# Side-chain replacements at a nanobody–thioesterase interface

A methionine projecting from a helix lay at the center of the site on the target, a thioesterase from a Rhodospirillaceae bacterium. The binder was a 112-residue nanobody. All structures and outcomes below were computed, and none was tested experimentally.

Target sequence: MTEKEYPSRRNFSFFVDIPTRWMDSDVYGHVNNVEYYSYIDTAVNMHLVKKVMLNPNTASVFGVVAETGCKFFKEIQHPDIVEAGIRVMRIGNSSVTYQVALFRHSDGSLAALGHFVHVYVDRKTRRPKTVPDAFRGELNKLIT

Starting nanobody: EVQLVESGGGLVQAGGSLRLSCVASGITLGNGLNAWYRQPPGNERDWVATILRHVTVYADSVKGRFTVSRDNAKNTLYLQMNSLEPEDTATYYCWDFLHGIWGQGTLVTVSS

Computed backbone of the complex, before any changes:
């Protein structure tokens, strides 16, 4: 997108509040860029637990991370809360692509915008599996 | 060998408090994804709370009253339940995502 307006909070329908920790900081006093990826992962998995993994019988299949990346716009400093919003960009046969926005609670600004790809696998064999219908149903609600 | 064992359930009056424990053996909880679920009598198992790393999330029905925590030195997951209501009556189960295992459950009964 060449002349894009970055997404606002209203573009995301599920949020997780992630308090920063002092230990998240790099030597320059800002949250280390590697921690942004932990925030992205946390938001995706918290949605799945809250919305999809309510039935224990769905625990035989889970997502492994196939790809993740992040564009950084603003630094985050402890103490703050990262408001992580997720939406679904694509649901494939065995894969799901999310967009994850990290907002700073302190001033409401967008600090980072990332993508995150799960590939669904059988828990025991680790072979790829079709995204379960129950998962697909809830994930469709995140497509905006 | 590998198991999760819940304890701390019992009978309590409305407005009371209980702390549930879930001791893991054969695995390390660490920074993993662990959760509490509950099954009210005659109903399906409902999600209660999750901890992943240091981040916690709660079902709307328990937010502000329940706190999930983990003590890695004791390899134990906790659920502190305050301001208990009769609707909290259920068998409570702990869950480990990585290994896909459940505990046996501990019964909590909240009387009026």
């Amino acid at each position: 997108m060449t002349e894009k307006e970055y997404p606002s909070r209203r573009n995301f329908s599920f949020f997780v509040d992630i308090p920063t920790r002092w230990m998240d900081s790099d030597v320059y006093g800002h949250v280390n860029n590697v921690e942004y990826y932990s925030y992205i992962d946390t938001a995706v998995n918290m949605h799945l637990v809250k919305k999809v993994m309510l039935n224990p019988n769905t625990a035989s299949v889970f997502g492994v991370v196939a790809e993740t990346g992040c564009k950084f716009f603003k630094e985050i400093q402890h103490p703050d809360i990262v408001e992580a919003g997720i939406r679904v960009m694509r649901i494939g046969n065995s894969s799901v692509t999310y967009q994850v926005a990290l907002f700073r609670h302190s001033d409401g600004s967008l600090a980072a915008l990332g993508h995150f790809v799960h590939v669904y696998v059988d828990r025991k064999t680790r072979r790829p599996k079709t995204v379960p219908d129950a998962f697909r149903g809830e994930l469709n609600k995140l497509i905006t | 060998e590998v198991q999760l064992v819940e304890s701390g359930g019992g009978l309590v009056q409305a407005g009371g408090s209980l702390r549930l424990s879930c001791v893991a053996s054969g695995i390390t909880l660490g920074n993993g994804l662990n959760a509490w679920y509950r099954q009210p009598p005659g109903n399906e198992r409902d999600w209660v709370a999750t901890i992943l790393r240091h981040v916690t999330v709660y079902a709307d029905s328990v937010k502000g009253r329940f706190t999930v925590s983990r003590d890695n030195a004791k390899n134990t997951l906790y659920l502190q339940m305050n301001s208990l209501e009769p609707e909290d009556t259920a068998t409570y189960y702990c869950w480990d995502f990585l290994h896909g295992i459940w505990g046996q459950g501990t019964l909590v009964t909240v009387s009026s």

Residues are numbered sequentially along each chain, without an antibody scheme. Initially, the binder's CDR2 covered that methionine, M46, and nearby T42, while CDR1 met target V49 and CDR3 reached target M53, F62 and R123. Each design was made from the best one so far, called the template.

## 1. L33→G, T50→L and L52→A

L33→G in CDR1, with T50→L and L52→A in CDR2, likely made the nanobody a far looser binder than the template. The original side chains had rested against target T42, M46 and V49, whereas the variant could not be placed reliably. Shortening two leucines may have removed needed packing, but the three replacements were not separated.

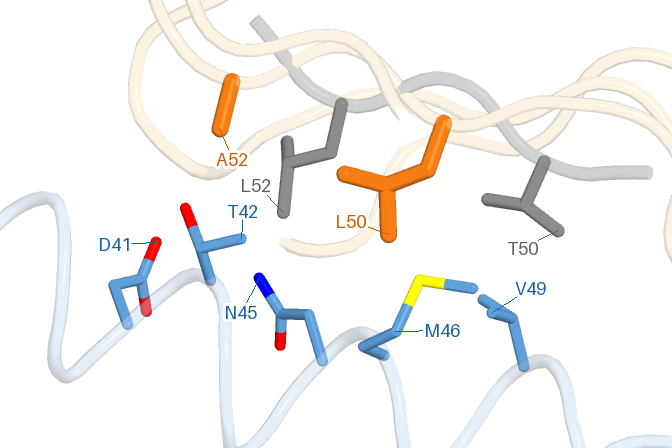
T50→L and L52→A near target T42, M46 and V49, with old side chains gray, new ones orange and target residues blue. Dashes in these pictures mark polar contacts in a single prediction; some don't hold up in repeat predictions, and the text doesn't count them.

## 2. Y58→R

When Y58→R was introduced into CDR2, predicted binding held steady. The tyrosine had only grazed target K50, and the arginine found no lasting partner, suggesting a peripheral position.

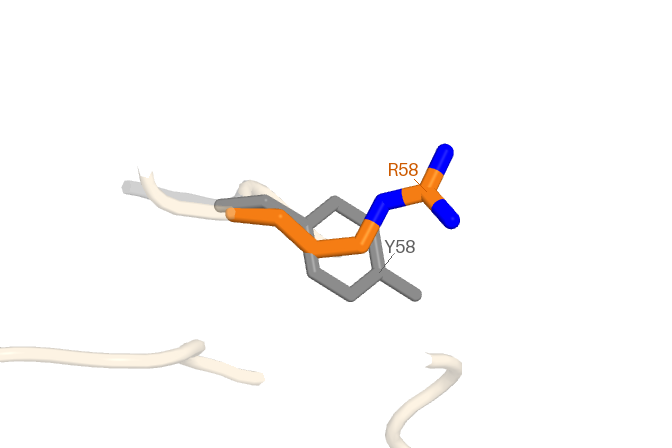
Y58→R, with no target residue close enough to be drawn.

## 3. I51→M, V57→F and G100→Y

I51→M and V57→F in CDR2, with G100→Y in CDR3, were a probable wash. F57 kept target M46 and added V16, Y100 lay against target A59 and R123, and M51 made no steady contact. The extra aromatic packing brought no net predicted gain.

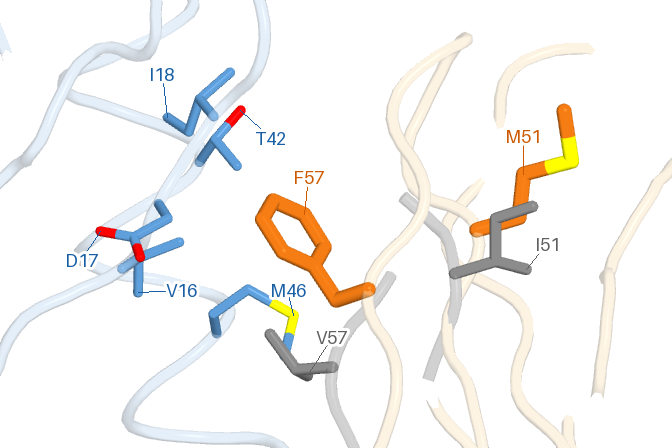
V57→F and I51→M near target V16, I18 and M46.

## 4. H99→N

H99→N in CDR3 left the modelled hold on the target as it was. A faint contact with target R123 disappeared, as did the packing of binder R53 against target S38. Neither appeared essential.

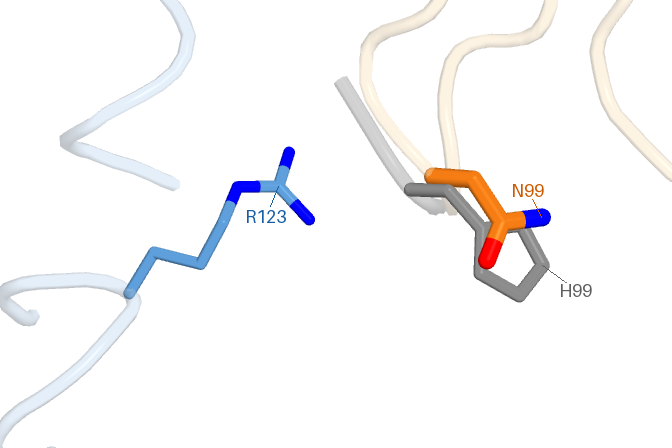
H99→N beside target R123.

## 5. L33→D

L33→D likely made the nanobody a much looser binder. The CDR1 leucine had packed against target V49, and with aspartate no dependable binding arrangement emerged. Burying a carboxylate beside a hydrophobic side chain is costly, which plausibly explained the loss.

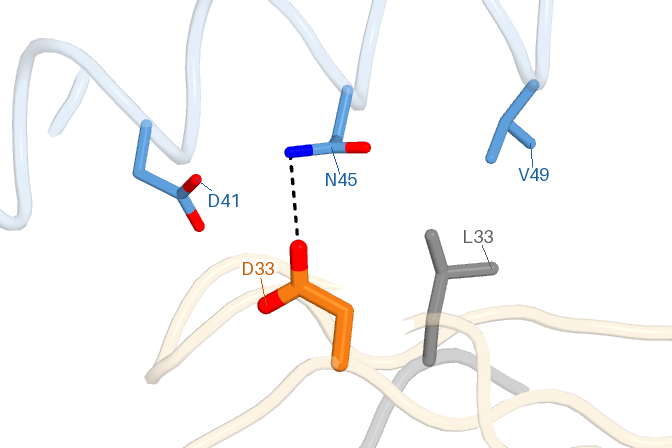
L33→D near target D41, N45 and V49.

## 6. H54→N, V55→T and V57→R

When H54→N, V55→T and V57→R were introduced into CDR2, predicted binding declined sharply. H54 had hydrogen-bonded to the target P19 backbone and leaned on R21, while the valines together covered target I18, T42 and M46. The variant had no convincing placement, perhaps because its polar side chains suited that largely nonpolar patch poorly.

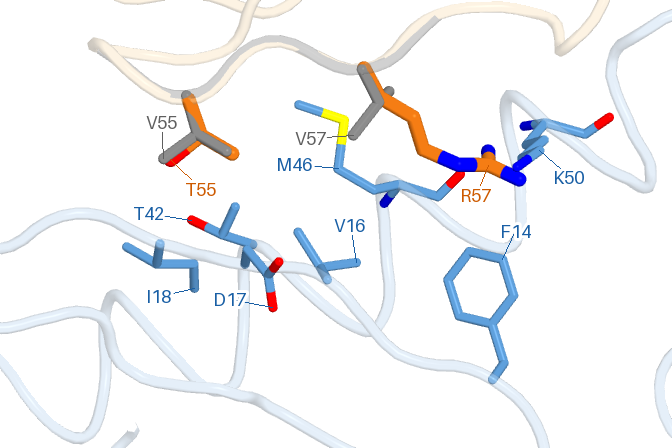
V57→R and V55→T, laid onto the earlier design's pose, near target I18, T42, M46 and K50.

## 7. L98→F

L98→F in CDR3 probably made no difference to binding. Both residues hydrogen-bonded to target R123 through their backbone, an interaction that needs no particular side chain. Binder Y37 lost contact with target L54 at no evident cost, and the starting nanobody remained the template.

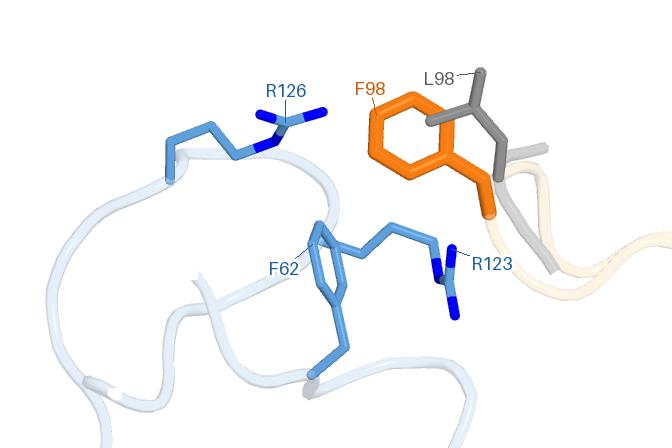
L98→F near target F62, R123 and R126.

## 8. Y58→N, F97→H and L98→K

Y58→N in CDR2, with F97→H and L98→K in CDR3, left the predicted hold tighter, and this design became the template. H97 packed against target M53 and F62 as phenylalanine had, both backbone bonds to target R123 persisted, and N58 had no steady partner.

The new contacts arose elsewhere: binder L52, R53 and V57 settled against target N45, D41 and K50, respectively. A subtle adjustment of fit may have been responsible, but no single replacement could be credited.

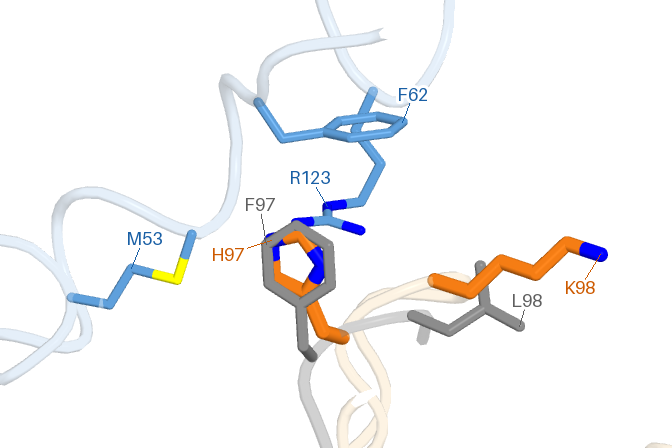
F97→H and L98→K near target M53, F62 and R123.

## 9. V57→D

V57→D likely made the nanobody a tighter binder and was carried forward. The CDR2 valine had packed against target M46 and K50, whereas aspartate formed a salt bridge with K50. Binder L33 also gained target N45, while binder W47 and V55 lost target L54 and M46, respectively. The charge pairing apparently outweighed the lost packing.

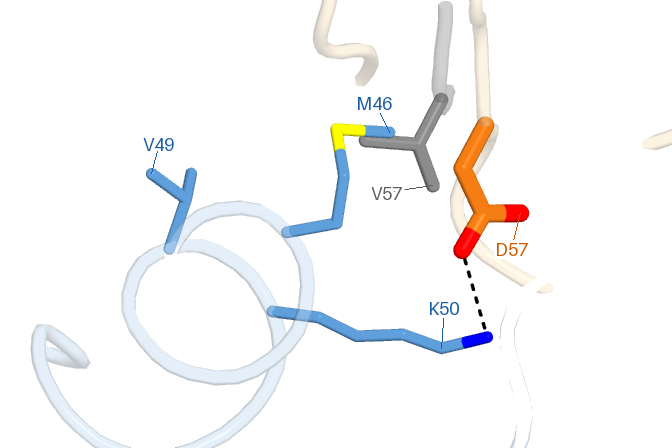
V57→D near target M46, V49 and K50.

## 10. D57→F, N58→Y and H97→F

When D57→F, N58→Y and H97→F were introduced into the template, computed binding fell steeply. F57 exchanged the salt bridge with target K50 for packing against V16 and M46. Y58 had no stable contact, and F97 kept the histidine's partners. Losing the salt bridge was a plausible cause, although two of the replacements from design 8 were also undone.

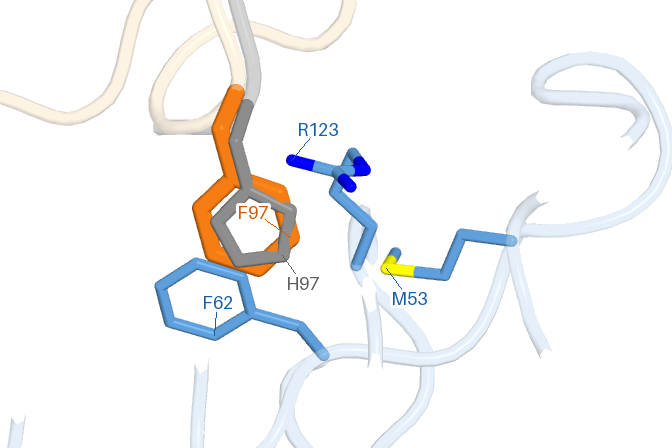
H97→F near target M53, F62 and R123.

## 11. H54→G, H97→F and H99→N

H54→G, H97→F and H99→N amounted to a probable large impairment. Glycine gave up the contacts with target P19 and R21, while the two CDR3 positions kept theirs. Binder R53 left target D41 and T42 for salt bridges with D24 and E35, close to the like charge of R21. Removing H54 may have unsettled CDR2, though its effect was not isolated.

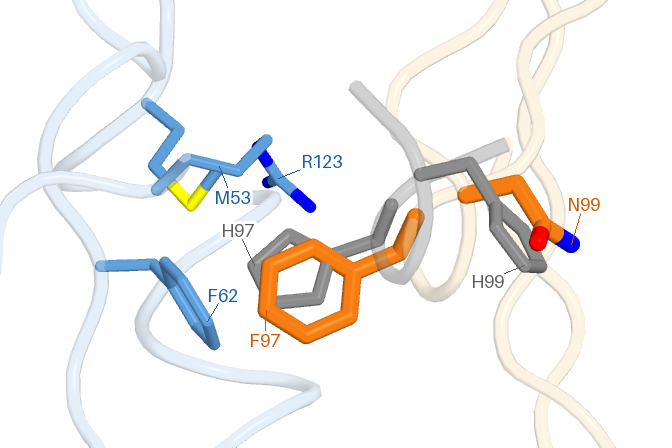
H97→F and H99→N near target M53, F62 and R123.

## 12. D57→W, N58→Y and W95→M

D57→W and N58→Y in CDR2, with W95→M in CDR3, tightened the modelled hold and gave the next template. W57 lost the salt bridge but spread across target V16, T42 and M46 and hydrogen-bonded to the D17 backbone. Tryptophan suits such a surface because its broad ring also carries a hydrogen-bond donor. M95 packed against target V49, where W95 had by then made only glancing contacts, and Y58 stayed unengaged.

The whole binder also shifted. Its framework Y37 gained target V49 and L54, H97 now met target N45 and V49, and R53 paired with target D24 and E35. The gain could only be assigned to the combination.

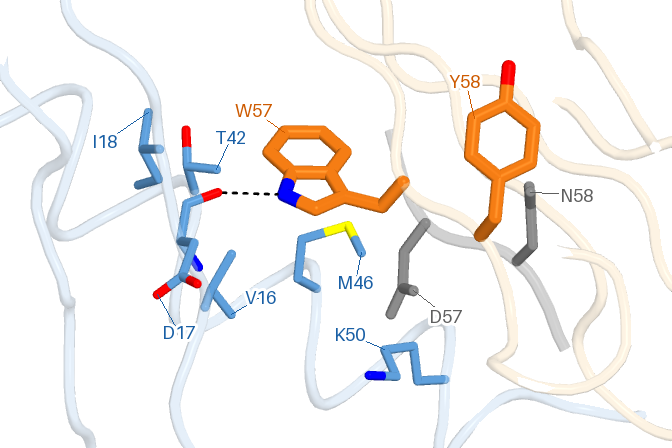
D57→W and N58→Y near target V16, D17, T42, M46 and K50.

## 13. L33→V, A35→G and H97→Y

L33→V and A35→G in CDR1, with H97→Y in CDR3, likely produced a far looser binder. Both smaller CDR1 residues drew away from target V49. Y97 lacked the hydrogen bond to target N45, contacting V49, M53 and R123 instead. The binder shifted, and its Y37 and W47 lost target V49 and K50, respectively, suggesting a poorer fit along the helix.

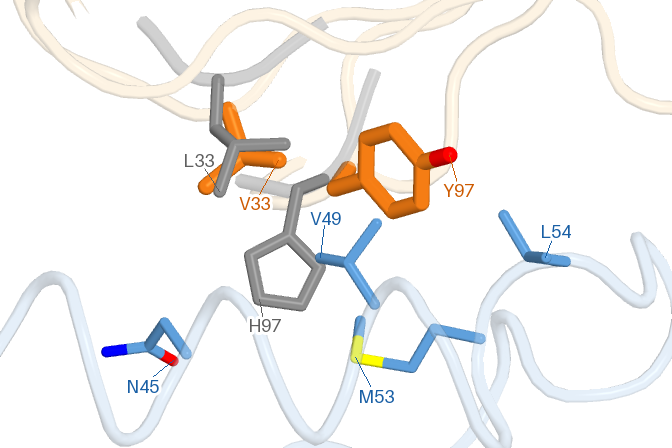
H97→Y and L33→V near target N45, V49 and M53.

## 14. L52→Q

When L52→Q was introduced into CDR2, predicted binding stayed about level, and the template was kept. A hydrogen bond to target T42 replaced packing against the same residue. Threonine offers both a hydroxyl and a methyl group, which may explain the even trade.

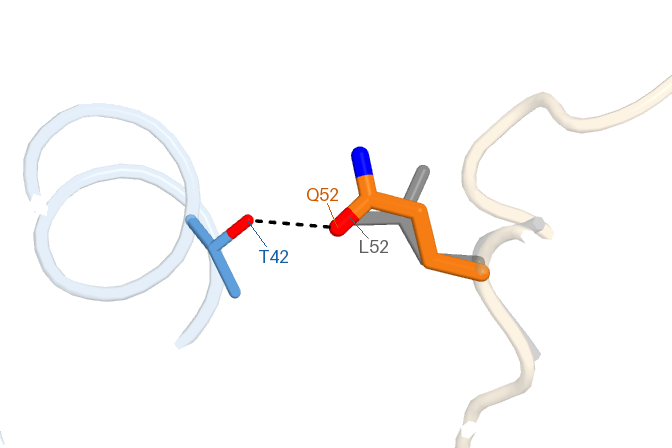
L52→Q beside target T42.

## 15. L33→M, W57→F and G100→R

L33→M, W57→F and G100→R were a probable impairment. M33 added target N45 and M46, and R100 lay against target M53, A59 and F62. F57 kept the tryptophan's packing partners but could not donate its hydrogen bond to the target D17 backbone. Binder R53, V55 and M95 also lost target D24, P19 and V49, respectively. These losses seemingly outweighed the added contacts.

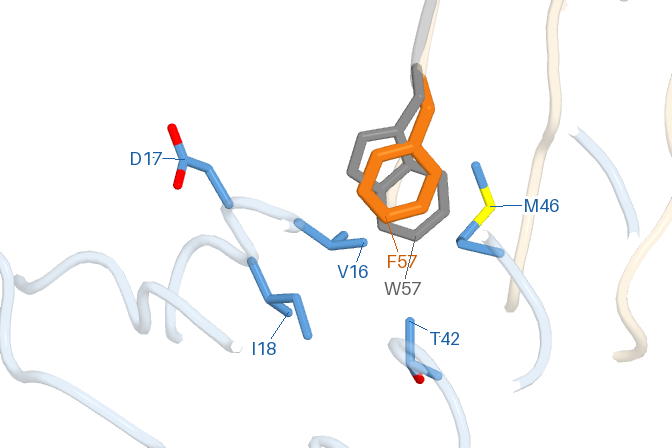
W57→F near target V16, D17, T42 and M46.

## 16. W57→L, H97→L and H99→Y

W57→L, H97→L and H99→Y left the expected hold looser. L57 reached only target M46, L97 retained packing without the hydrogen bond to target N45, and Y99 merely brushed target R123, as histidine had. Binder R53 also lost its salt bridges. The missing polar interactions and the smaller side chain at 57 may both have contributed.

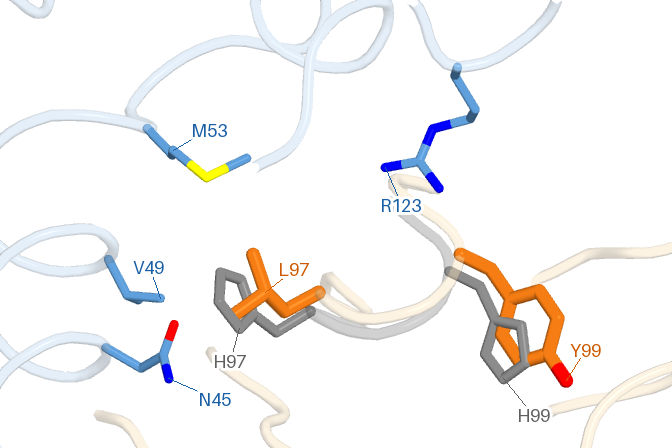
H97→L and H99→Y near target N45, V49, M53 and R123.

## 17. R53→Y, K98→V and G100→W

R53→Y in CDR2, with K98→V and G100→W in CDR3, likely made the nanobody a much looser binder. R53 had bridged to target D24 and E35, the K98 backbone had bonded to target R123, and G100 had scarcely met the target. No reliable complex was obtained for the variant. Tyrosine could not have kept the salt bridges, although the CDR3 replacements may also have interfered.

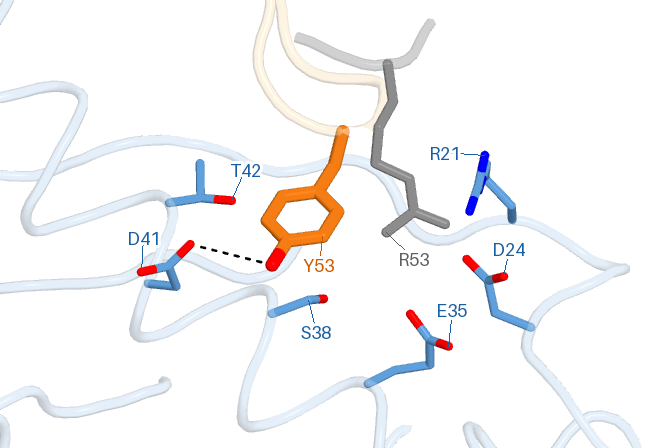
R53→Y near target R21, D24, E35 and D41.

## The resulting interface

Design 12 was the best overall and was predicted to bind far better than the starting nanobody. It carried V57→W, W95→M, F97→H and L98→K, with position 58 restored to tyrosine.

Final sequence: EVQLVESGGGLVQAGGSLRLSCVASGITLGNGLNAWYRQPPGNERDWVATILRHVTWYADSVKGRFTVSRDNAKNTLYLQMNSLEPEDTATYYCMDHKHGIWGQGTLVTVSS

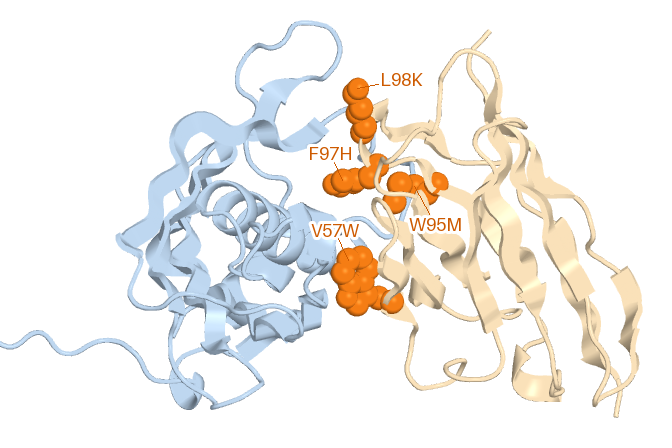
The final complex, with the target pale blue, the binder pale orange and side chains that differ from the start as orange spheres.

The predictions favored hydrophobic cover around target V49, supplied by binder L33, Y37 and M95, with framework W47 and W102 resting on neighboring target residues. They also favored designs that combined packing with hydrogen bonding, as binder W57 did at target M46 and D17, H97 at target N45, and H54 at target R21. At position 57, aspartate paired with target K50 offered an alternative, whereas no design carrying phenylalanine, leucine or arginine there improved on its template. Most of these preferences were inferred from combined replacements.

A positive side chain at binder position 53 appeared to suit the target's nearby acidic residues. Position 98 engaged target R123 through its backbone, and positions 52, 58, 98 and 99 each tolerated the single replacement tested. The predictions argued most directly against aspartate at 33, and more tentatively against shrinking L33, removing R53 or H54, or trading the hydrogen bonds of W57 and H97 for packing alone.